# Tuning a minibinder against a Nitrospirota response regulator domain

The target is a response regulatory domain-containing protein from a Nitrospirota bacterium, and the sequence used may be just one domain of it. The site spans two of its helices and the neighboring loops, a surface with both nonpolar and charged side chains.

Target sequence: MSGERILIVEDEAIQGMAAKDVLAKDGYDVMPVPFTGEEAIELIEQSPPDLAIIDITLGDEIDGIQVARHLLKKHKVPIIYLTAHTDDETIDEAKKTEPFGFIYKPCEDRDLLKMVDEALKDTDT

Starting binder, 71 residues: SADAEFYLRGLRRAIARGDARRIRPLLDYIDIQLRKHPSRREARELLEIARAAGDRRIYRRAVEIVRRAFQ

Here is the predicted structure of the unmutated complex.
Amino acid sequence: MSGERILIVEDEAIQGMAAKDVLAKDGYDVMPVPFTGEEAIELIEQSPPDLAIIDITLGDEIDGIQVARHLLKKHKVPIIYLTAHTDDETIDEAKKTEPFGFIYKPCEDRDLLKMVDEALKDTDT
Amino acid sequence: SADAEFYLRGLRRAIARGDARRIRPLLDYIDIQLRKHPSRREARELLEIARAAGDRRIYRRAVEIVRRAFQ
Repeated sequence: MSGERILIVEDEAIQGMAAKDVLAKDGYDVMPVPFTGEEAIELIEQSPPDLAIIDITLGDEIDGIQVARHLLKKHKVPIIYLTAHTDDETIDEAKKTEPFGFIYKPCEDRDLLKMVDEALKDTDT
Repeated sequence: SADAEFYLRGLRRAIARGDARRIRPLLDYIDIQLRKHPSRREARELLEIARAAGDRRIYRRAVEIVRRAFQ
């Protein structure tokens, strides 16, 4: 079973592993789920993903938007943000990274799968 | 597993830095990984890391994680 490499950055273990299980069952190659921005950057430096799903609020010094900026400096990778927040300032900053889209928590498994599939199809050679 | 090794490395780092906020999430991820893919080597490493922390609550949590993985 093989497919595109997916990075999920989520600090809640149950949520992160649930998303990983959904995507892995659908054939994606899901990387270990880092729970801090620092660890996400370490994984990106070792091997960049084909798509990143990032919780905007990681609750630490390196937030999800900073992870996205780091990834985009060297790689052309679609970004999907996960968020429970409606803070306009945070959303406006996230939009500056030109993400493929936002998924507002809680989300259905099928909505996650659909957006990932669409984001990967939108990527050209 | 590569996932478990990733979280075990993170746990060792968090304990070394005294970063208590990261320890519980790391133990939660390790719990999930060991239940899905039991490994005696990784369980032993978890217990060694938790013992080195010098905190009975961390060690007790690690023991519970190992016990559940090898029922």

The structures here were modeled, so every effect on binding is a prediction and not a measurement. Each variant was built on and compared with the template, meaning the best design up to that point. The starting binder served as the first template and had no reliably placed position on the target.

## The face formed by binder helices 1 and 2

The first variant was Arg22→Ile/Pro25→Ser/Tyr29→Arg, all on binder helix 2, where the original residues had no contacts that could be assigned. Computed binding was about unchanged, and the starting sequence stayed the template. The variant did not dock convincingly either, so it said little about these positions.

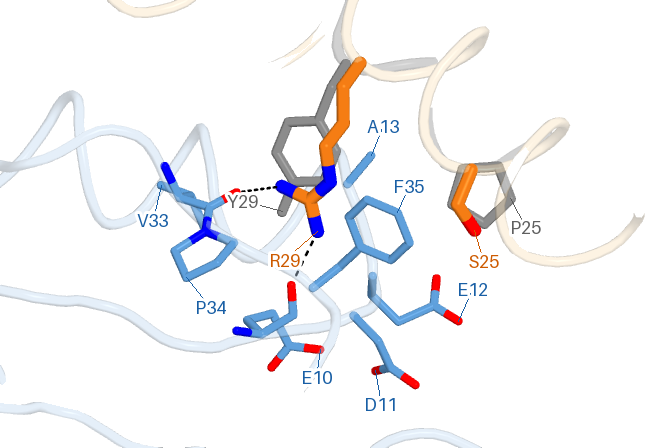
Tyr29→Arg and Pro25→Ser near target Asp11, Ala13, Val33 and Phe35, with old side chains in gray, new ones in orange and target residues in blue. In every panel, a dashed line is a polar contact in that particular model; the description keeps to bonds found in a majority of the models.

Asp3→Ile/Phe6→Ile put branched, nonpolar side chains at two helix 1 positions that had no known partners. Computed binding went down. With neither design firmly placed, there were no contacts to explain the drop.

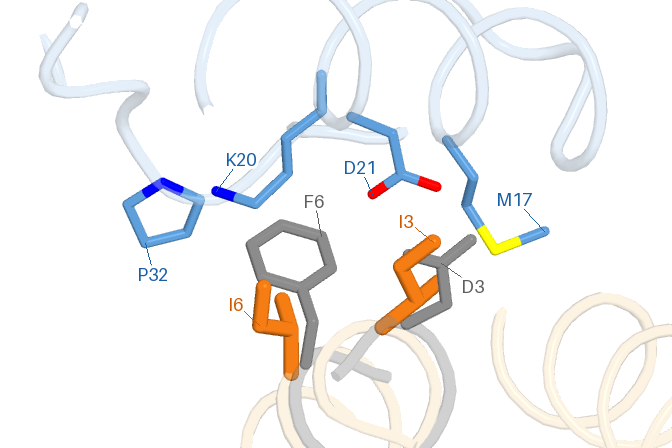
Phe6→Ile and Asp3→Ile near target Met17, Lys20, Asp21 and Pro32, with the old binder laid onto the new pose.

Arg17→Gln/Arg21→Phe/Leu26→Lys removed two positive charges from the binder and added one, again at residues without defined contacts. Computed binding fell. The placement remained uncertain, and no single mutation could be blamed.

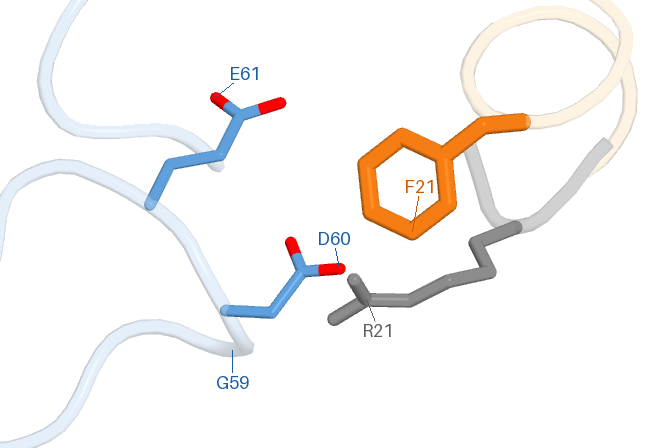
Arg21→Phe beside target Gly59, Asp60 and Glu61.

Tyr29→Phe took just a hydroxyl off a helix 2 ring that had no established partner. It made no real difference to computed binding and was not kept. The binder still lacked a dependable docking position.

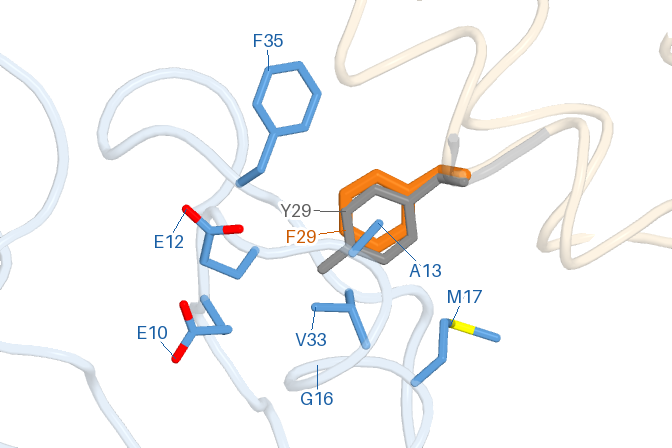
Tyr29→Phe near target Glu10, Ala13, Met17, Val33 and Phe35.

Arg13→Lys/Arg22→Gln/Leu26→Phe changed one residue on helix 1 and two on helix 2, none with a trustworthy contact. Computed binding stayed roughly level, so the template stood. No clear interface emerged.

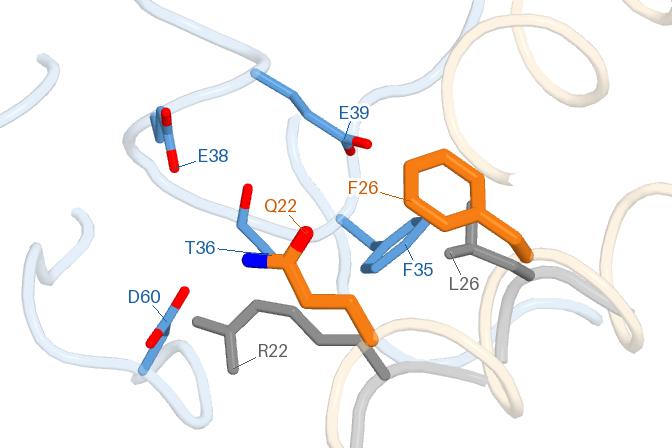
Arg22→Gln and Leu26→Phe near target Phe35, Thr36, Glu38, Glu39 and Asp60.

Phe6→Tyr/Leu26→Val added a hydroxyl on helix 1 and shortened a side chain on helix 2, at positions that likewise had no assignable contacts. Computed binding went up, and this variant became the template. The binder now had a defined pose, with its Tyr6 lying against target Pro32, Pro34, Phe35 and Leu43, and its Val26 against target Phe35.

Prolines offer good nonpolar surfaces for an aromatic ring, and a compact valine may have left room for the target's Phe35 to settle between the binder helices. The two mutations came together, so neither could take the credit alone.

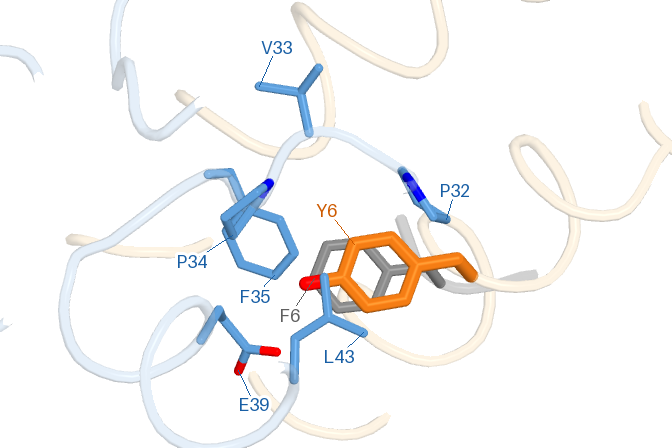
Phe6→Tyr among target Pro32, Val33, Pro34, Phe35, Glu39 and Leu43.

## The patch around target Met17 and Phe35

Tyr29→Phe was then made on the new template. Here the binder's Tyr29 rested on target Ala13, Met17, Val33 and Phe35 and formed a hydrogen bond to the backbone of target Glu10. Computed binding rose sharply, and Phe29 was carried forward.

The phenylalanine lost the hydrogen bond but kept the nonpolar contacts and also touched target Asp11. Elsewhere, binder Tyr7 reached target Met17, binder Pro25 met target Thr36, and binder Arg22 paired with target Glu42, while binder Asp3 left target Pro32. Dropping the hydroxyl probably let the ring, and the helices with it, sit more snugly. The same mutation had done nothing in the starting binder, which suggests that it paid off only once the surrounding residues supported this pose.

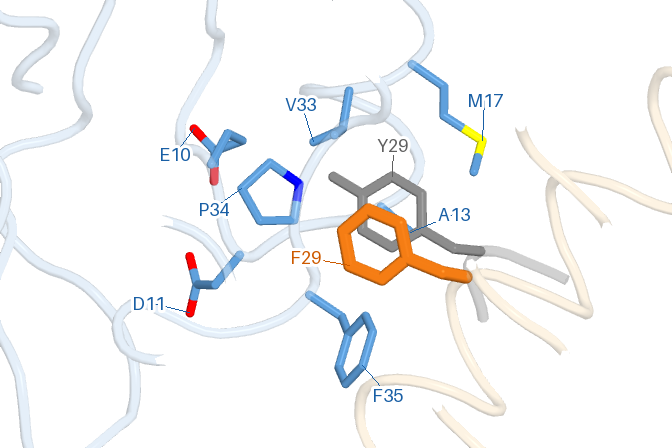
Tyr29→Phe with target Glu10, Asp11, Ala13, Met17, Val33 and Phe35.

Phe29→Leu replaced that ring, which touched target Asp11, Ala13, Met17, Val33 and Phe35, with a smaller aliphatic group. Computed binding dropped steeply, and Phe29 stayed. Leucine still reached target Ala13, Met17 and Phe35 but missed Asp11 and Val33, and the contacts just gained by binder Tyr7, Arg22 and Pro25 disappeared. Being hydrophobic was apparently not enough, as the patch seemed to need the breadth of a flat ring.

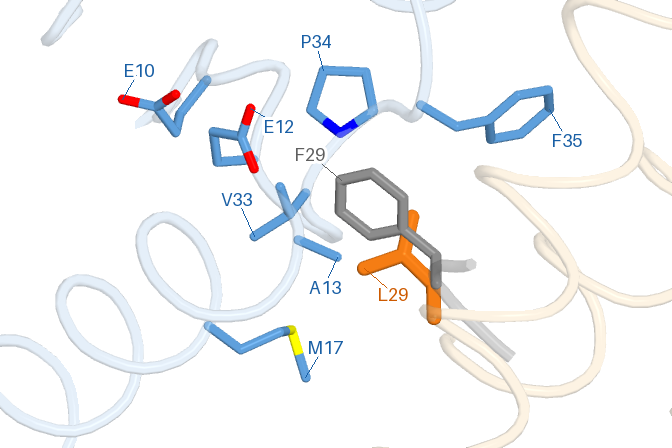
Phe29→Leu with target Ala13, Met17, Val33 and Phe35.

## The charged rim and the proline loop

Arg22→Gln neutralized a helix 2 residue that leaned on target Phe35 and made salt bridges with target Glu38, Glu39 and Glu42. Computed binding went down by a wide margin, and the mutation was discarded. The binder could no longer be placed with any certainty. Glutamine can form hydrogen bonds, but it is shorter and uncharged, so it was probably a poor partner for a cluster of carboxylates. Its earlier appearance, in a variant that changed little, had been in a binder with no settled pose to lose.

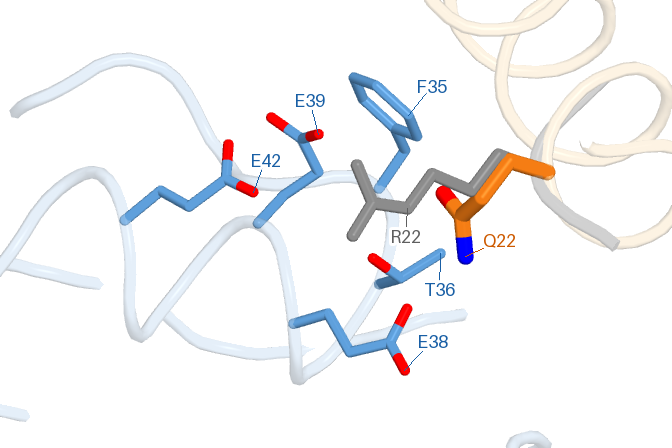
Arg22→Gln near target Phe35, Glu38, Glu39 and Glu42, with the variant laid onto the template's pose.

Asp3→Phe/Arg21→Asp altered two charged residues: binder Asp3 had a salt bridge with target Lys20, and binder Arg21 had one with target Glu61. The result was a large fall in computed binding. The binder moved to a different pose, with its Phe3 against target Ile80, Phe100, Gly101, Met115 and Glu118 and its Asp21 making no consistent contact. An exposed aromatic may have favored that other patch, while the reversed charge may have been repelled by the acidic rim. The two effects could not be separated.

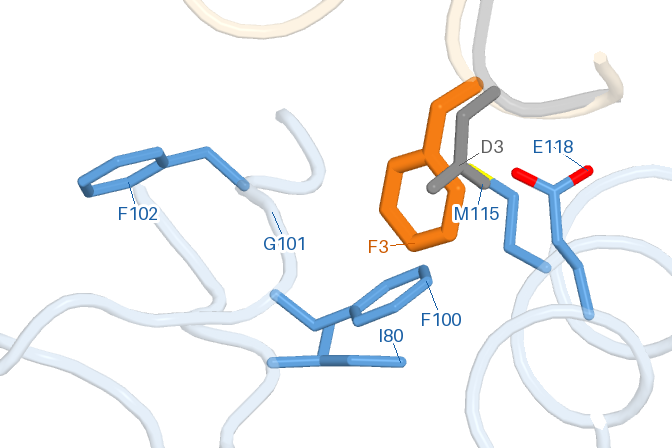
Asp3→Phe with target Ile80, Phe100, Gly101, Met115 and Glu118, with the old binder laid onto the new pose.

Tyr6→Met/Pro25→Arg/Val26→Thr changed three binder residues that all touched target Phe35. In the template, Tyr6 also covered target Pro32, Pro34 and Leu43 and hydrogen bonded to target Glu39, and Pro25 also touched target Thr36. Computed binding was much lower, so none of the three was kept.

Met6 contacted target Pro32, Val33, Pro34 and Leu43 but lost Phe35 and the hydrogen bond. Arg25 traded the proline's contacts for a salt bridge with target Asp11, and Thr26 stayed on target Phe35. Binder Asp3 and Phe29 picked up target Pro32 and Glu12, respectively, but the salt bridges from binder Arg13, Arg21 and Arg22 to target Glu39, Glu61 and Glu42 were lost. A looser grip around target Phe35 was a plausible cause, though it could not be pinned on one mutation.

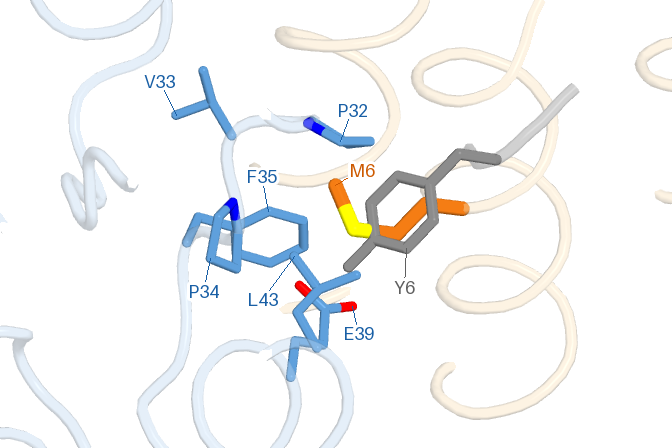
Tyr6→Met with target Pro32, Val33, Pro34, Phe35, Glu39 and Leu43.

## Across the site, from target Ile14 to the acidic loops

Ile32→Asn put a polar amide on helix 2 where the isoleucine had sat against target Ala13, Ile14 and Met17. Computed binding declined, and the template was unchanged. Asparagine touched the same three residues, and there were even new contacts from binder Arg21 to target Glu61 and from binder Gln33 to target Met17. The likely cost was holding an amide against a nonpolar surface that could not replace its hydrogen bonds to water.

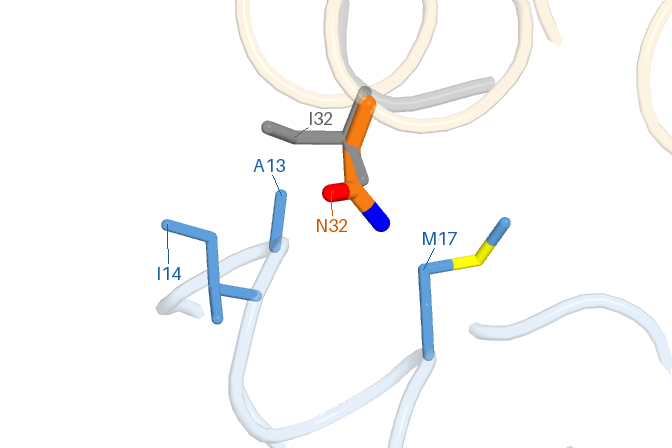
Ile32→Asn against target Ala13, Ile14 and Met17.

Tyr7→Phe/Phe29→Tyr/Ile32→Val removed a hydroxyl from one binder ring, added one to another and trimmed the isoleucine. Tyr7 had touched target Met17 and Phe35 and hydrogen bonded to the backbone of target Val33. Phe29 had occupied the central patch, and Ile32 had covered target Ala13, Ile14 and Met17. Computed binding went far down, and the variant was dropped.

No reliable pose remained. Restoring Tyr29 undid an earlier large gain, and Phe7 could not make the backbone hydrogen bond. Both were reasonable suspects, although this variant did not isolate either.

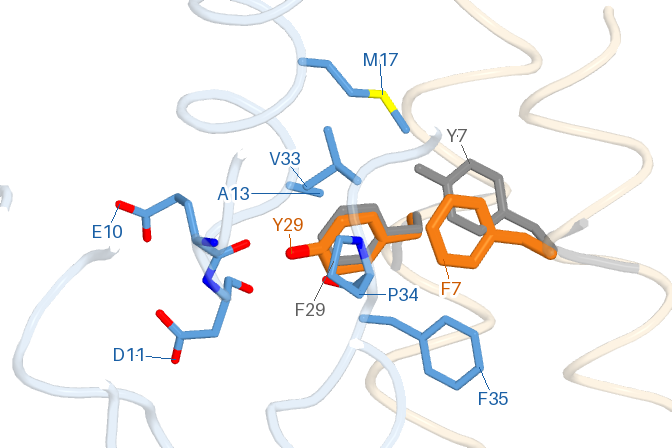
Phe29→Tyr and Tyr7→Phe near target Ala13, Met17, Val33 and Phe35, with the variant laid onto the template's pose.

Arg21→Lys exchanged one positive residue for another at the binder's salt bridge with target Glu61. Computed binding held about steady, and Arg21 was retained. Lysine formed the same bridge, suggesting that the shape of the charged group mattered little here.

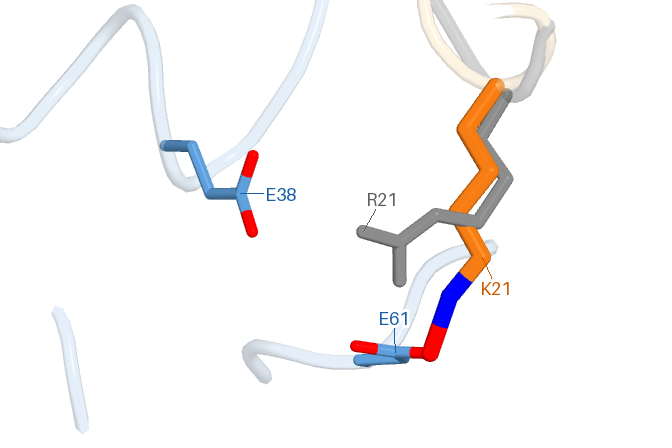
Arg21→Lys near target Glu38 and Glu61.

Ile32→Ala cut the binder side chain lying on target Ala13, Ile14 and Met17 back to a methyl group. Computed binding was essentially the same, so the template kept its isoleucine. Alanine touched only target Met17. It had lost contacts at no evident cost, whereas asparagine had kept them and done worse, so polarity seemed to matter more than size at this position.

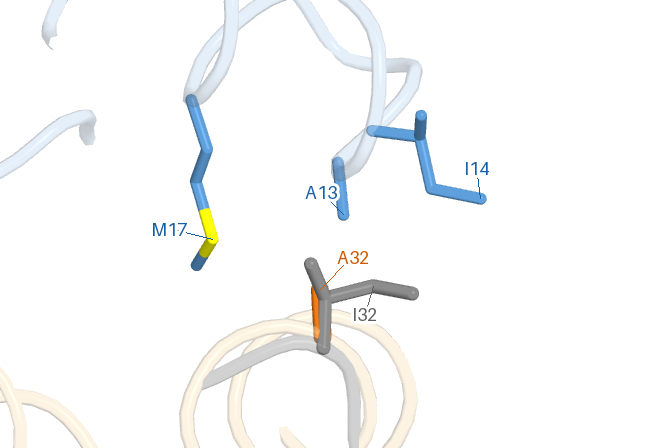
Ile32→Ala beside target Ala13, Ile14 and Met17.

Tyr6→Asp replaced the binder ring that lay on target Pro32, Pro34, Phe35 and Leu43 and hydrogen bonded to target Glu39. Computed binding plunged, and Tyr6 stayed. The model no longer settled on a pose. Aspartate probably failed in two ways, being too small and polar to cover the loop and bringing a negative charge close to target Glu39.

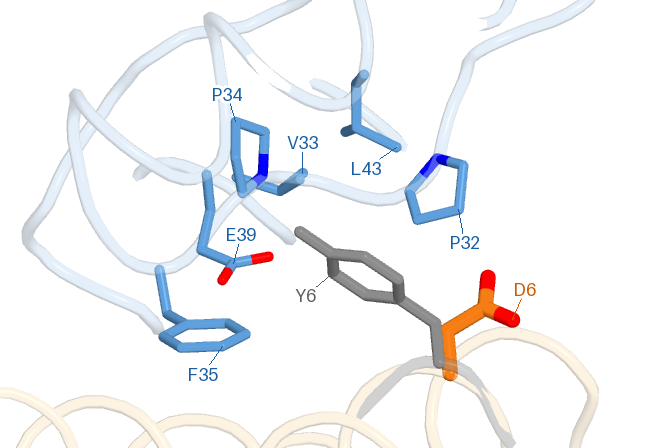
Tyr6→Asp near target Pro32, Pro34, Phe35, Glu39 and Leu43, with the variant laid onto the template's pose.

Arg13→Lys/Pro25→Lys/Ile32→Val involved both helices. Binder Arg13 had a salt bridge with target Glu39, Pro25 rested on target Phe35 and Thr36, and Ile32 lay on target Ala13, Ile14 and Met17. Computed binding went up, and all three mutations entered the template.

Lys13 paired with both Glu39 and Glu42 of the target. Lys25 bridged to target Asp11 while still touching Phe35, which Arg25 had not managed in its own variant. Val32 kept the isoleucine's contacts, and binder Gln33 reached target Met17. In exchange, binder Arg21 lost target Glu61, and binder Arg22 lost target Phe35 and Glu39. A better spread of positive charge along the rim may explain the gain, and replacing a proline may also have steadied helix 2, but the individual contributions were not resolved.

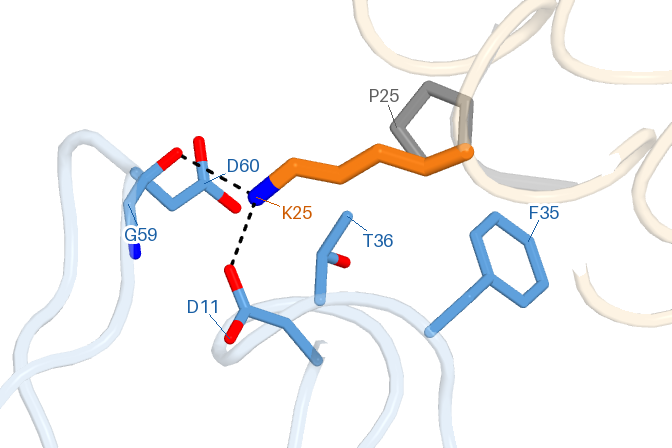
Pro25→Lys with target Asp11, Phe35, Thr36, Gly59 and Asp60.

## The interface as a whole

That variant was the best design overall. It carried Phe6→Tyr/Arg13→Lys/Pro25→Lys/Leu26→Val/Tyr29→Phe/Ile32→Val, with a confidently modeled interface and computed binding far above that of the starting binder.

Final binder: SADAEYYLRGLRKAIARGDARRIRKVLDFIDVQLRKHPSRREARELLEIARAAGDRRIYRRAVEIVRRAFQ

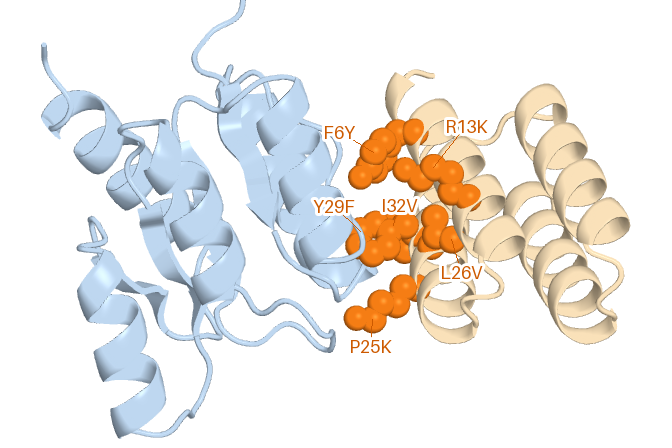
The whole final complex, with the target in pale blue, the binder in pale orange and the side chains that differ from the start as orange spheres.

The predictions favored an aromatic center on the binder. Phe29 suited the patch formed by target Ala13, Met17, Val33 and Phe35 much better than tyrosine or leucine. Tyr6 covered the target's proline loop and Leu43 while hydrogen bonding to its Glu39. Binder Tyr7, bonded to the backbone of target Val33, and binder Val26 completed the packing around target Phe35, though neither was tested alone. Binder position 32 tolerated a small or branched nonpolar residue.

Around that center, the models favored positive charge facing the target's acidic rim. Binder Arg22, paired with target Glu38 in the final design, had the clearest support, joined by Lys13 at target Glu39 and Glu42 and Lys25 at target Asp11. Binder Asp3 and Lys36 met the opposite charges of target Lys20 and Asp21.

On the binder, the predictions argued against aspartate at position 6, leucine or tyrosine at 29, a polar amide at 32, loss of the charge at 22, and an exposed aromatic at 3 combined with an acid at 21.